The binder covered a mostly helical surface of subunit IIA of the PTS lactose/cellobiose transporter from Bacillota, where a hydrophobic patch lay beside histidine, asparagine and serine side chains.

Target sequence: MEDEKQVESFTLILHSGNAKSSAMEAIRAANQGNYELAENKLQEANEELTIAHQMQTDLLTKMSRGEEVKVDILMVHAQDHLSSAILINDLAKQLIAMEKEIQELKAVIHEQRKA

Starting design, a 92-residue minibinder: QRLSKLHILIFAGALDIVQLEVREGVYSSEEIVDDAMAIVEEYADPSSEPYDDVLRSFVRYLLSSDDLRDELLEMSPSALIEMFEDFMEENQ

All structures and outcomes described here were computed, and none was measured in the laboratory.

At the outset, binder Leu9, Ile10, Ile39 and Tyr43 gathered around target Phe10. Binder Asp16 hydrogen-bonded to target His77 and His81, while binder Ser76, Pro77 and Ser78 met the target helix bearing Leu14, Gly17, Asn18 and Ser21. Each binder mutant was made from the running best and compared with it.

With p.Ala12Leu+p.Asp16Glu, computed binding went down sharply. In the binder's first helix, Ala12 had only grazed target Leu14, while Asp16 had rested against target Ile13 and bonded to the histidines. The mutant could not be placed confidently on the target. Either larger side chain may have fitted poorly, although glutamate kept the negative charge.

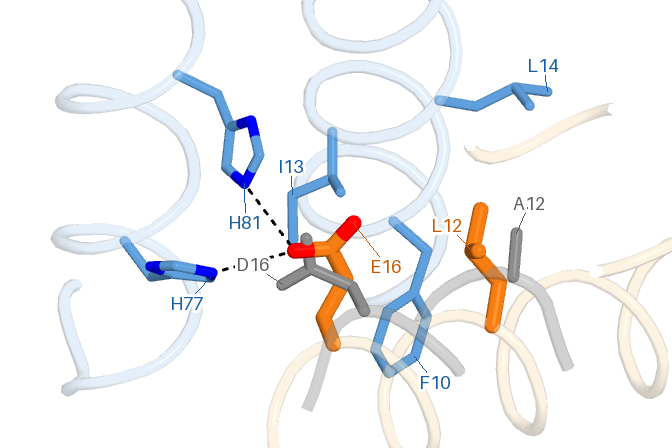
The p.Ala12Leu+p.Asp16Glu sites with target Phe10, Ile13, Leu14, His77 and His81 (old side chains gray, new ones orange, target residues blue). Here and below, any dashes link polar atoms that lie close in one sampled model; the text goes by what most predictions agree on, which may be fewer bonds.

Predicted binding was far weaker for p.Ile8Val+p.Asp16Lys, and no reliable pose emerged. Binder Ile8 had scarcely reached target Leu14, so the likelier cause was the charge reversal at position 16, as lysine cannot accept hydrogen bonds as a carboxylate does.

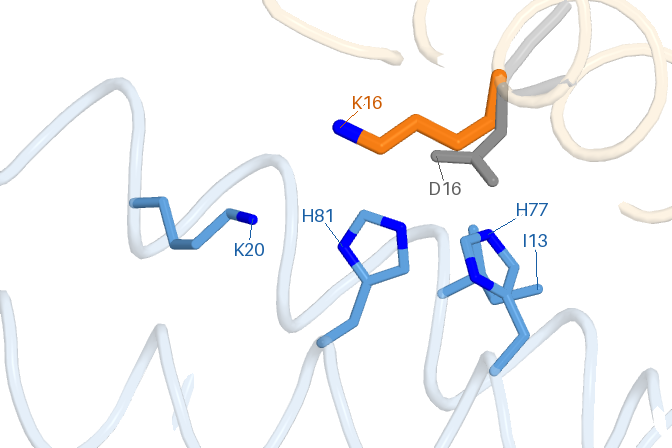
The p.Asp16Lys site, with the mutant laid onto the earlier pose, near target Ile13, Lys20, His77 and His81.

The mutant p.Leu9Met+p.Ser78Met showed a large fall in computed binding, and its placement was uncertain. Binder Leu9 had lain against target Phe10 and Leu14, and binder Ser78 had hydrogen-bonded to target Asn18 through backbone and side chain. Losing the branched shape of one or the hydroxyl of the other could have mattered.

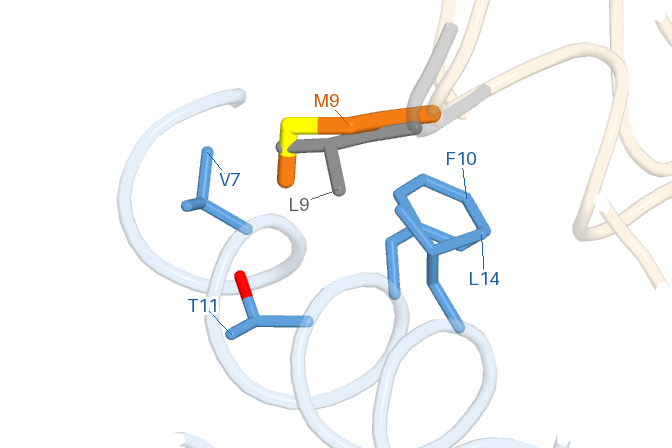
The p.Leu9Met site among target Val7, Phe10, Thr11 and Leu14.

For p.Ile17Met+p.Tyr43Phe, predicted binding was weaker. Binder Ile17 had made no steady contact, whereas Tyr43, in the second helix, had touched target Gln6, Phe10 and Leu74. Phenylalanine kept the ring without the hydroxyl, but the old contacts did not explain the loss, and no dependable new pose was found.

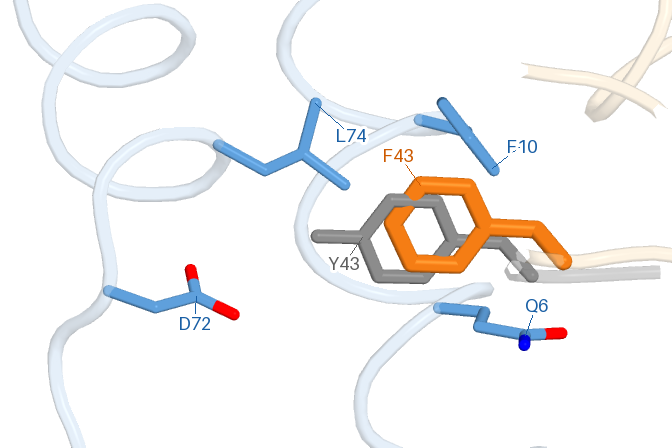
The p.Tyr43Phe site beside target Gln6, Phe10, Asp72 and Leu74.

The combination p.Asp16Asn+p.Glu74Tyr made predicted binding much weaker, with no trustworthy pose. Binder Glu74 had only brushed target Ser21. Asparagine resembles aspartate in size but is neutral, which suggested that the target histidines favored a short, negatively charged partner, although the new tyrosine could also have interfered.

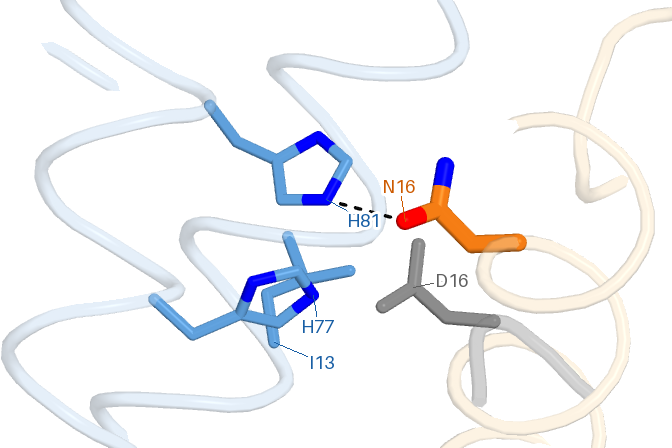
The p.Asp16Asn site facing target Ile13, His77 and His81.

With p.Leu9Ala+p.Ile10Met, computed binding went down, and the pose was left unresolved. Both binder residues had pressed against target Phe10, and shortening one while making the other more flexible probably loosened this hydrophobic cluster.

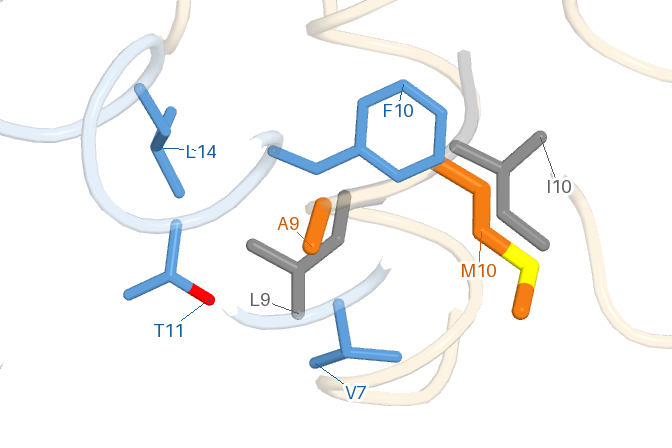
The p.Leu9Ala+p.Ile10Met sites with target Val7, Phe10, Thr11 and Leu14.

For p.Leu6Tyr+p.Leu20Glu, computed binding went up, and this mutant became the running best. Binder Leu20 had hardly reached target His77, whereas Glu20 settled against it, plausibly because an acidic side chain suited the histidine. Binder Leu6 had grazed target Val7, and Tyr6 made no steady contact. The contacts thus pointed toward Glu20, but neither mutation was tested alone.

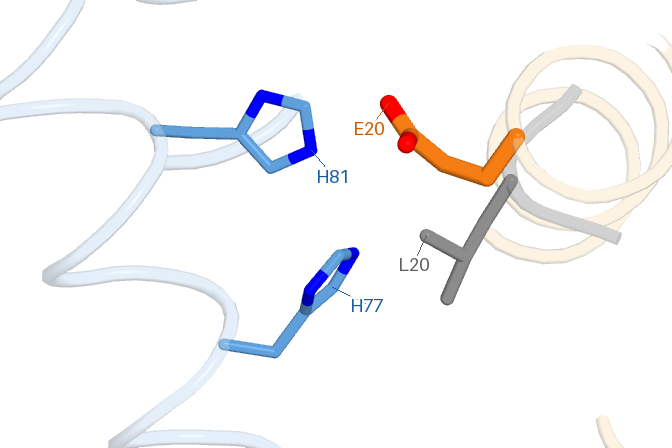
The p.Leu20Glu site beside target His77 and His81.

The pair p.Asp16Leu+p.Ile39Val left predicted binding far weaker, and the complex could not be modelled with confidence. Leucine could not reproduce the side-chain hydrogen bonds to target His77 and His81, while valine shortened a binder residue that had leaned on target Phe10. Either loss may have contributed.

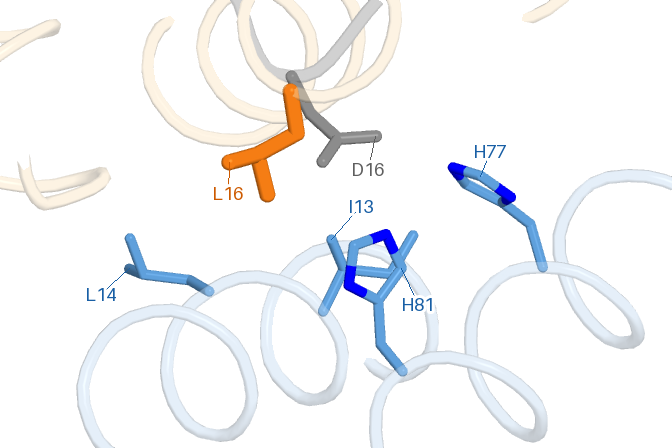
The p.Asp16Leu site with target Ile13, Leu14, His77 and His81.

The mutant p.Ala44Gly+p.Asp45Val showed a large rise in computed binding and became the running best, retaining Tyr6 and Glu20. Neither binder loop residue had touched the target steadily. Gly44 still did not, but Val45 now lay against target Glu2. Elsewhere, binder Tyr6 gained contact with target Glu4 and Val7 and hydrogen-bonded to the backbone of target Lys5. Removing a negative charge may have let the target's acidic N-terminal segment approach, perhaps helped by the flexibility of glycine.

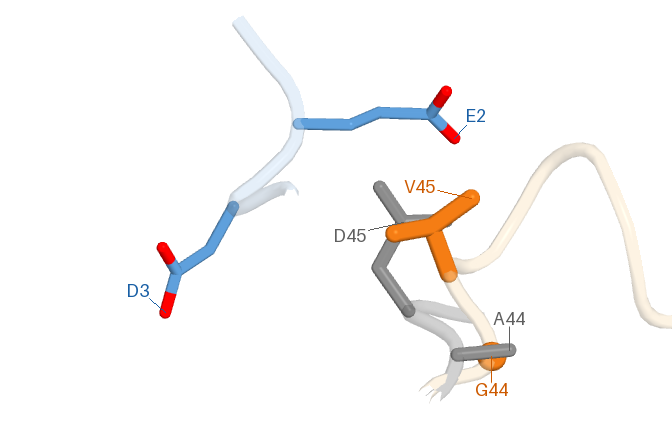
The p.Ala44Gly+p.Asp45Val sites near target Glu2 and Asp3.

With p.Val45Asp+p.Glu85Arg, computed binding dropped steeply. The restored aspartate made no steady contact with target Glu2, and binder Pro46 also lost its contact there. Binder Tyr6 left target Glu4, and the backbone of binder Glu42 lost a hydrogen bond to target Lys5. Binder position 85 had no steady contact before or after, so charge repulsion at position 45 was the likelier cause.

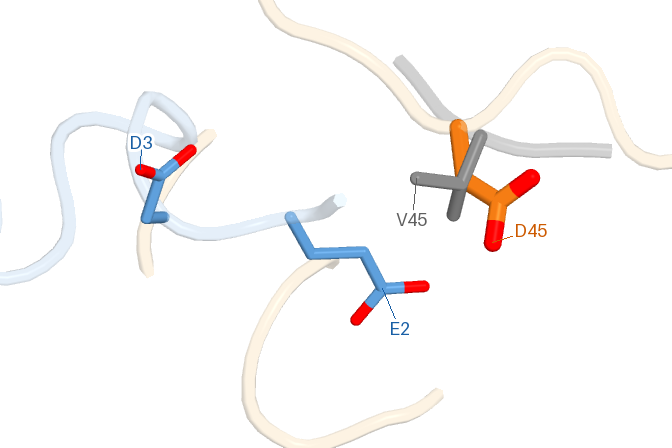
The p.Val45Asp site with target Glu2 and Asp3.

For p.Tyr43Leu+p.Met75Thr, predicted binding was much weaker and the pose was indeterminate. Binder Tyr43 had spanned target Lys5, Gln6, Phe10 and Leu74, while binder Met75 had merely skimmed target Ser21. Leucine probably could not cover the same surface as the full tyrosine side chain.

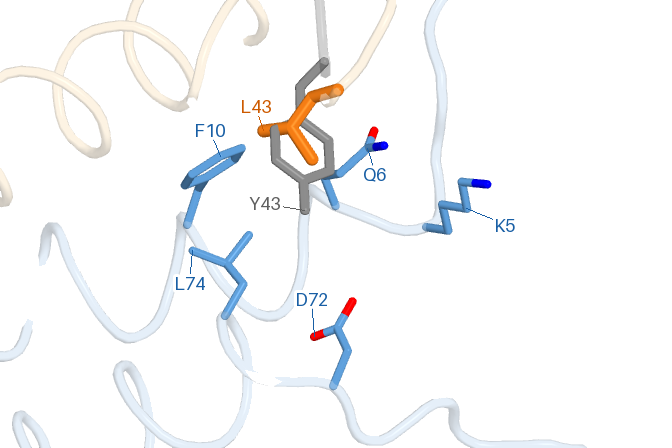
The p.Tyr43Leu site among target Lys5, Gln6, Phe10, Asp72 and Leu74.

With p.Tyr6Asp+p.Ser76Asp, computed binding went far down, and no convincing placement remained. Aspartate at binder position 6 replaced a ring that had rested on target Glu4 and Val7 with a potentially repulsive charge. Binder Ser76 had touched target Asn18 and bonded through its backbone to target Ser21, an arrangement that a larger, charged residue may have disturbed.

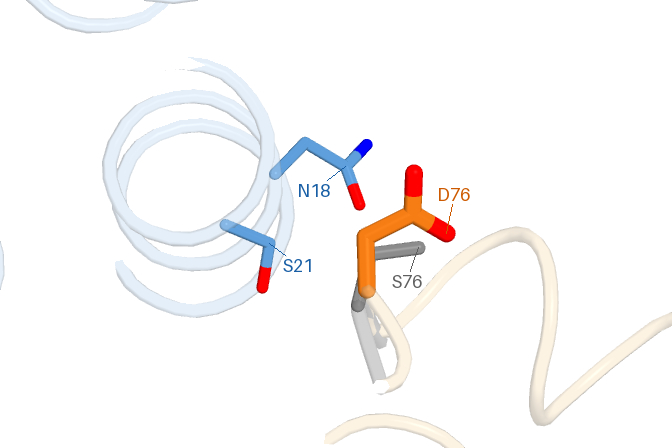
The p.Ser76Asp site beside target Asn18 and Ser21.

The pair p.Pro46His+p.Ser47Leu gave far weaker predicted binding. At the start of the binder's third helix, Pro46 had touched target Glu2, and binder Ser47 had hydrogen-bonded to it through backbone and side chain. Neither replacement held a steady contact. Binder Val45 also lost target Glu2, and binder Tyr6 and Glu42 lost their bonds to target Lys5, suggesting that the rigid proline, the serine hydroxyl or both had steadied the whole segment.

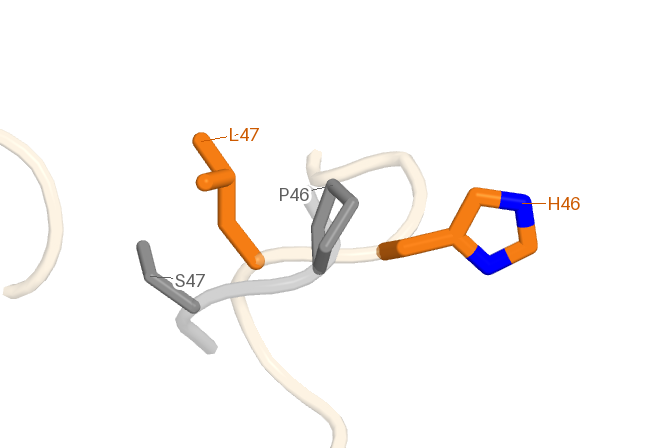
The p.Pro46His+p.Ser47Leu sites, with the old binder laid onto the new pose and no target residue close enough to draw.

With p.Tyr6Glu+p.Ile10Val, computed binding fell greatly. Binder Val10 still touched target Phe10, but binder Glu6 kept none of the tyrosine's contacts, possibly because target Glu4 repelled it. Binder Leu9, Glu42 and Val45 also lost their interactions with target Leu14, Lys5 and Glu2, respectively.

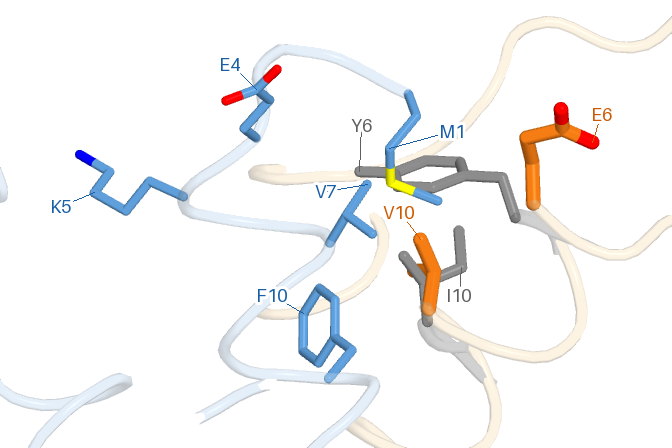
The p.Tyr6Glu+p.Ile10Val sites with target Glu4, Lys5, Val7 and Phe10.

For p.Tyr6Arg+p.Val45Asp, predicted binding was far weaker. Binder Arg6 only grazed target Val7, and binder Asp45 no longer held target Glu2. Binder Pro46 lost its contact with that glutamate, and the backbones of binder Glu42 and Ser47 lost their hydrogen bonds to the target. Both mutations removed side chains that had met the N-terminal segment, so their effects could not be separated.

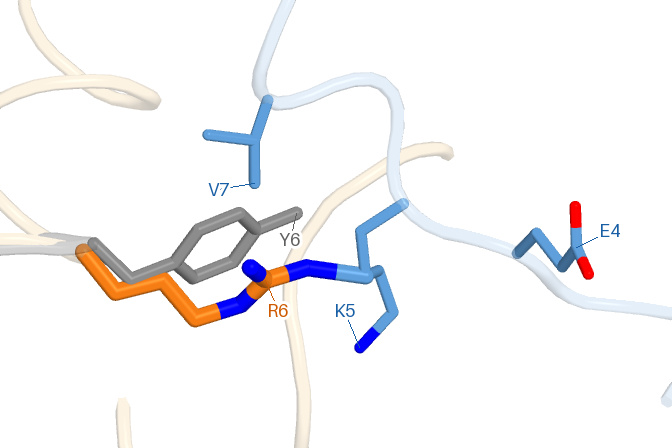
The p.Tyr6Arg site near target Glu4, Lys5 and Val7.

The mutant p.Tyr6Arg+p.Leu55Phe sent computed binding sharply down. Binder Arg6 reached target Asp3 in place of the tyrosine's partners, while binder position 55 made no steady contact in either form. Links from binder Glu42, Val45 and Ser47 to the N-terminal segment were lost. A complementary charge apparently could not replace the tyrosine, although Phe55 might have perturbed the binder itself.

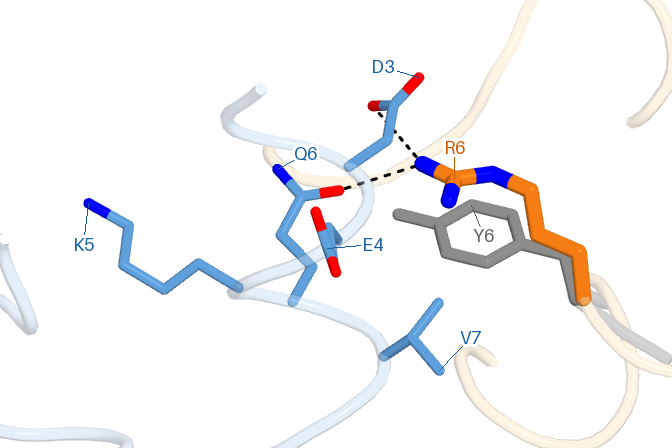
The p.Tyr6Arg site with target Asp3, Glu4, Lys5, Gln6 and Val7.

The combination p.Val45Asp+p.Pro46Asp gave much weaker predicted binding. Binder Val45 and Pro46 had both rested against target Glu2, whereas neither aspartate touched the target steadily. Binder Tyr6 left target Val7, and binder Tyr6 and Glu42 both lost their hydrogen bonds to target Lys5. The added negative charges probably repelled the target's acidic N-terminal segment.

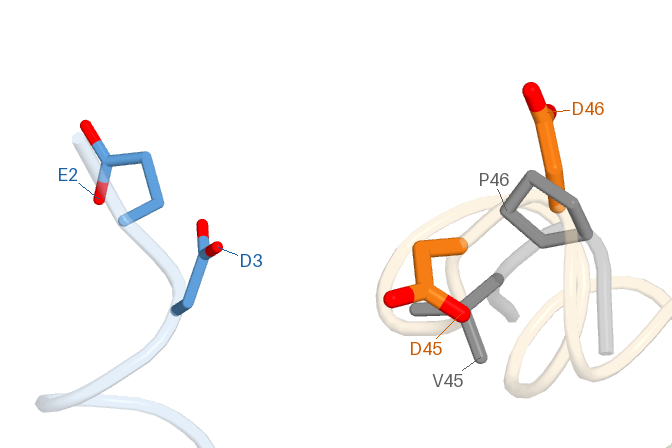
The p.Val45Asp+p.Pro46Asp sites near target Glu2 and Asp3.

The best design overall carried p.Leu6Tyr+p.Leu20Glu+p.Ala44Gly+p.Asp45Val. Its predicted binding was far stronger than that of the starting design, and its interface was modelled with confidence.

Final sequence: QRLSKYHILIFAGALDIVQEEVREGVYSSEEIVDDAMAIVEEYGVPSSEPYDDVLRSFVRYLLSSDDLRDELLEMSPSALIEMFEDFMEENQ

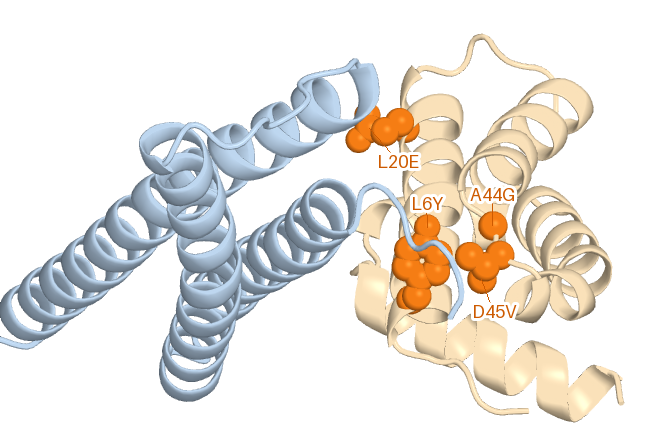
The final complex, with the target pale blue, the binder pale orange and side chains that differed from the start as orange spheres.

Taken together, the predictions favored a hydrophobic cluster around target Phe10, built from branched binder side chains at positions 9, 10 and 39 and a tyrosine at 43. Beside target His77 and His81, they favored acidic binder residues: specifically aspartate at 16, and probably glutamate at 20. The compact binder stretch of Ser76, Pro77 and Ser78 supplied packing and hydrogen bonds around target Asn18 and Ser21. The target's acidic N-terminal segment was best accommodated by binder Tyr6 and the uncharged run of Gly44, Val45, Pro46 and Ser47.

The predictions disfavored replacing binder Asp16, even conservatively, and placing either charge at position 6 or aspartate at 45. They also ran against trimming the hydrophobic cluster or exchanging the interface serines for larger residues. Because every mutant carried two mutations, these preferences remained inferences, best supported at binder positions 6, 16 and 45, where several mutants agreed.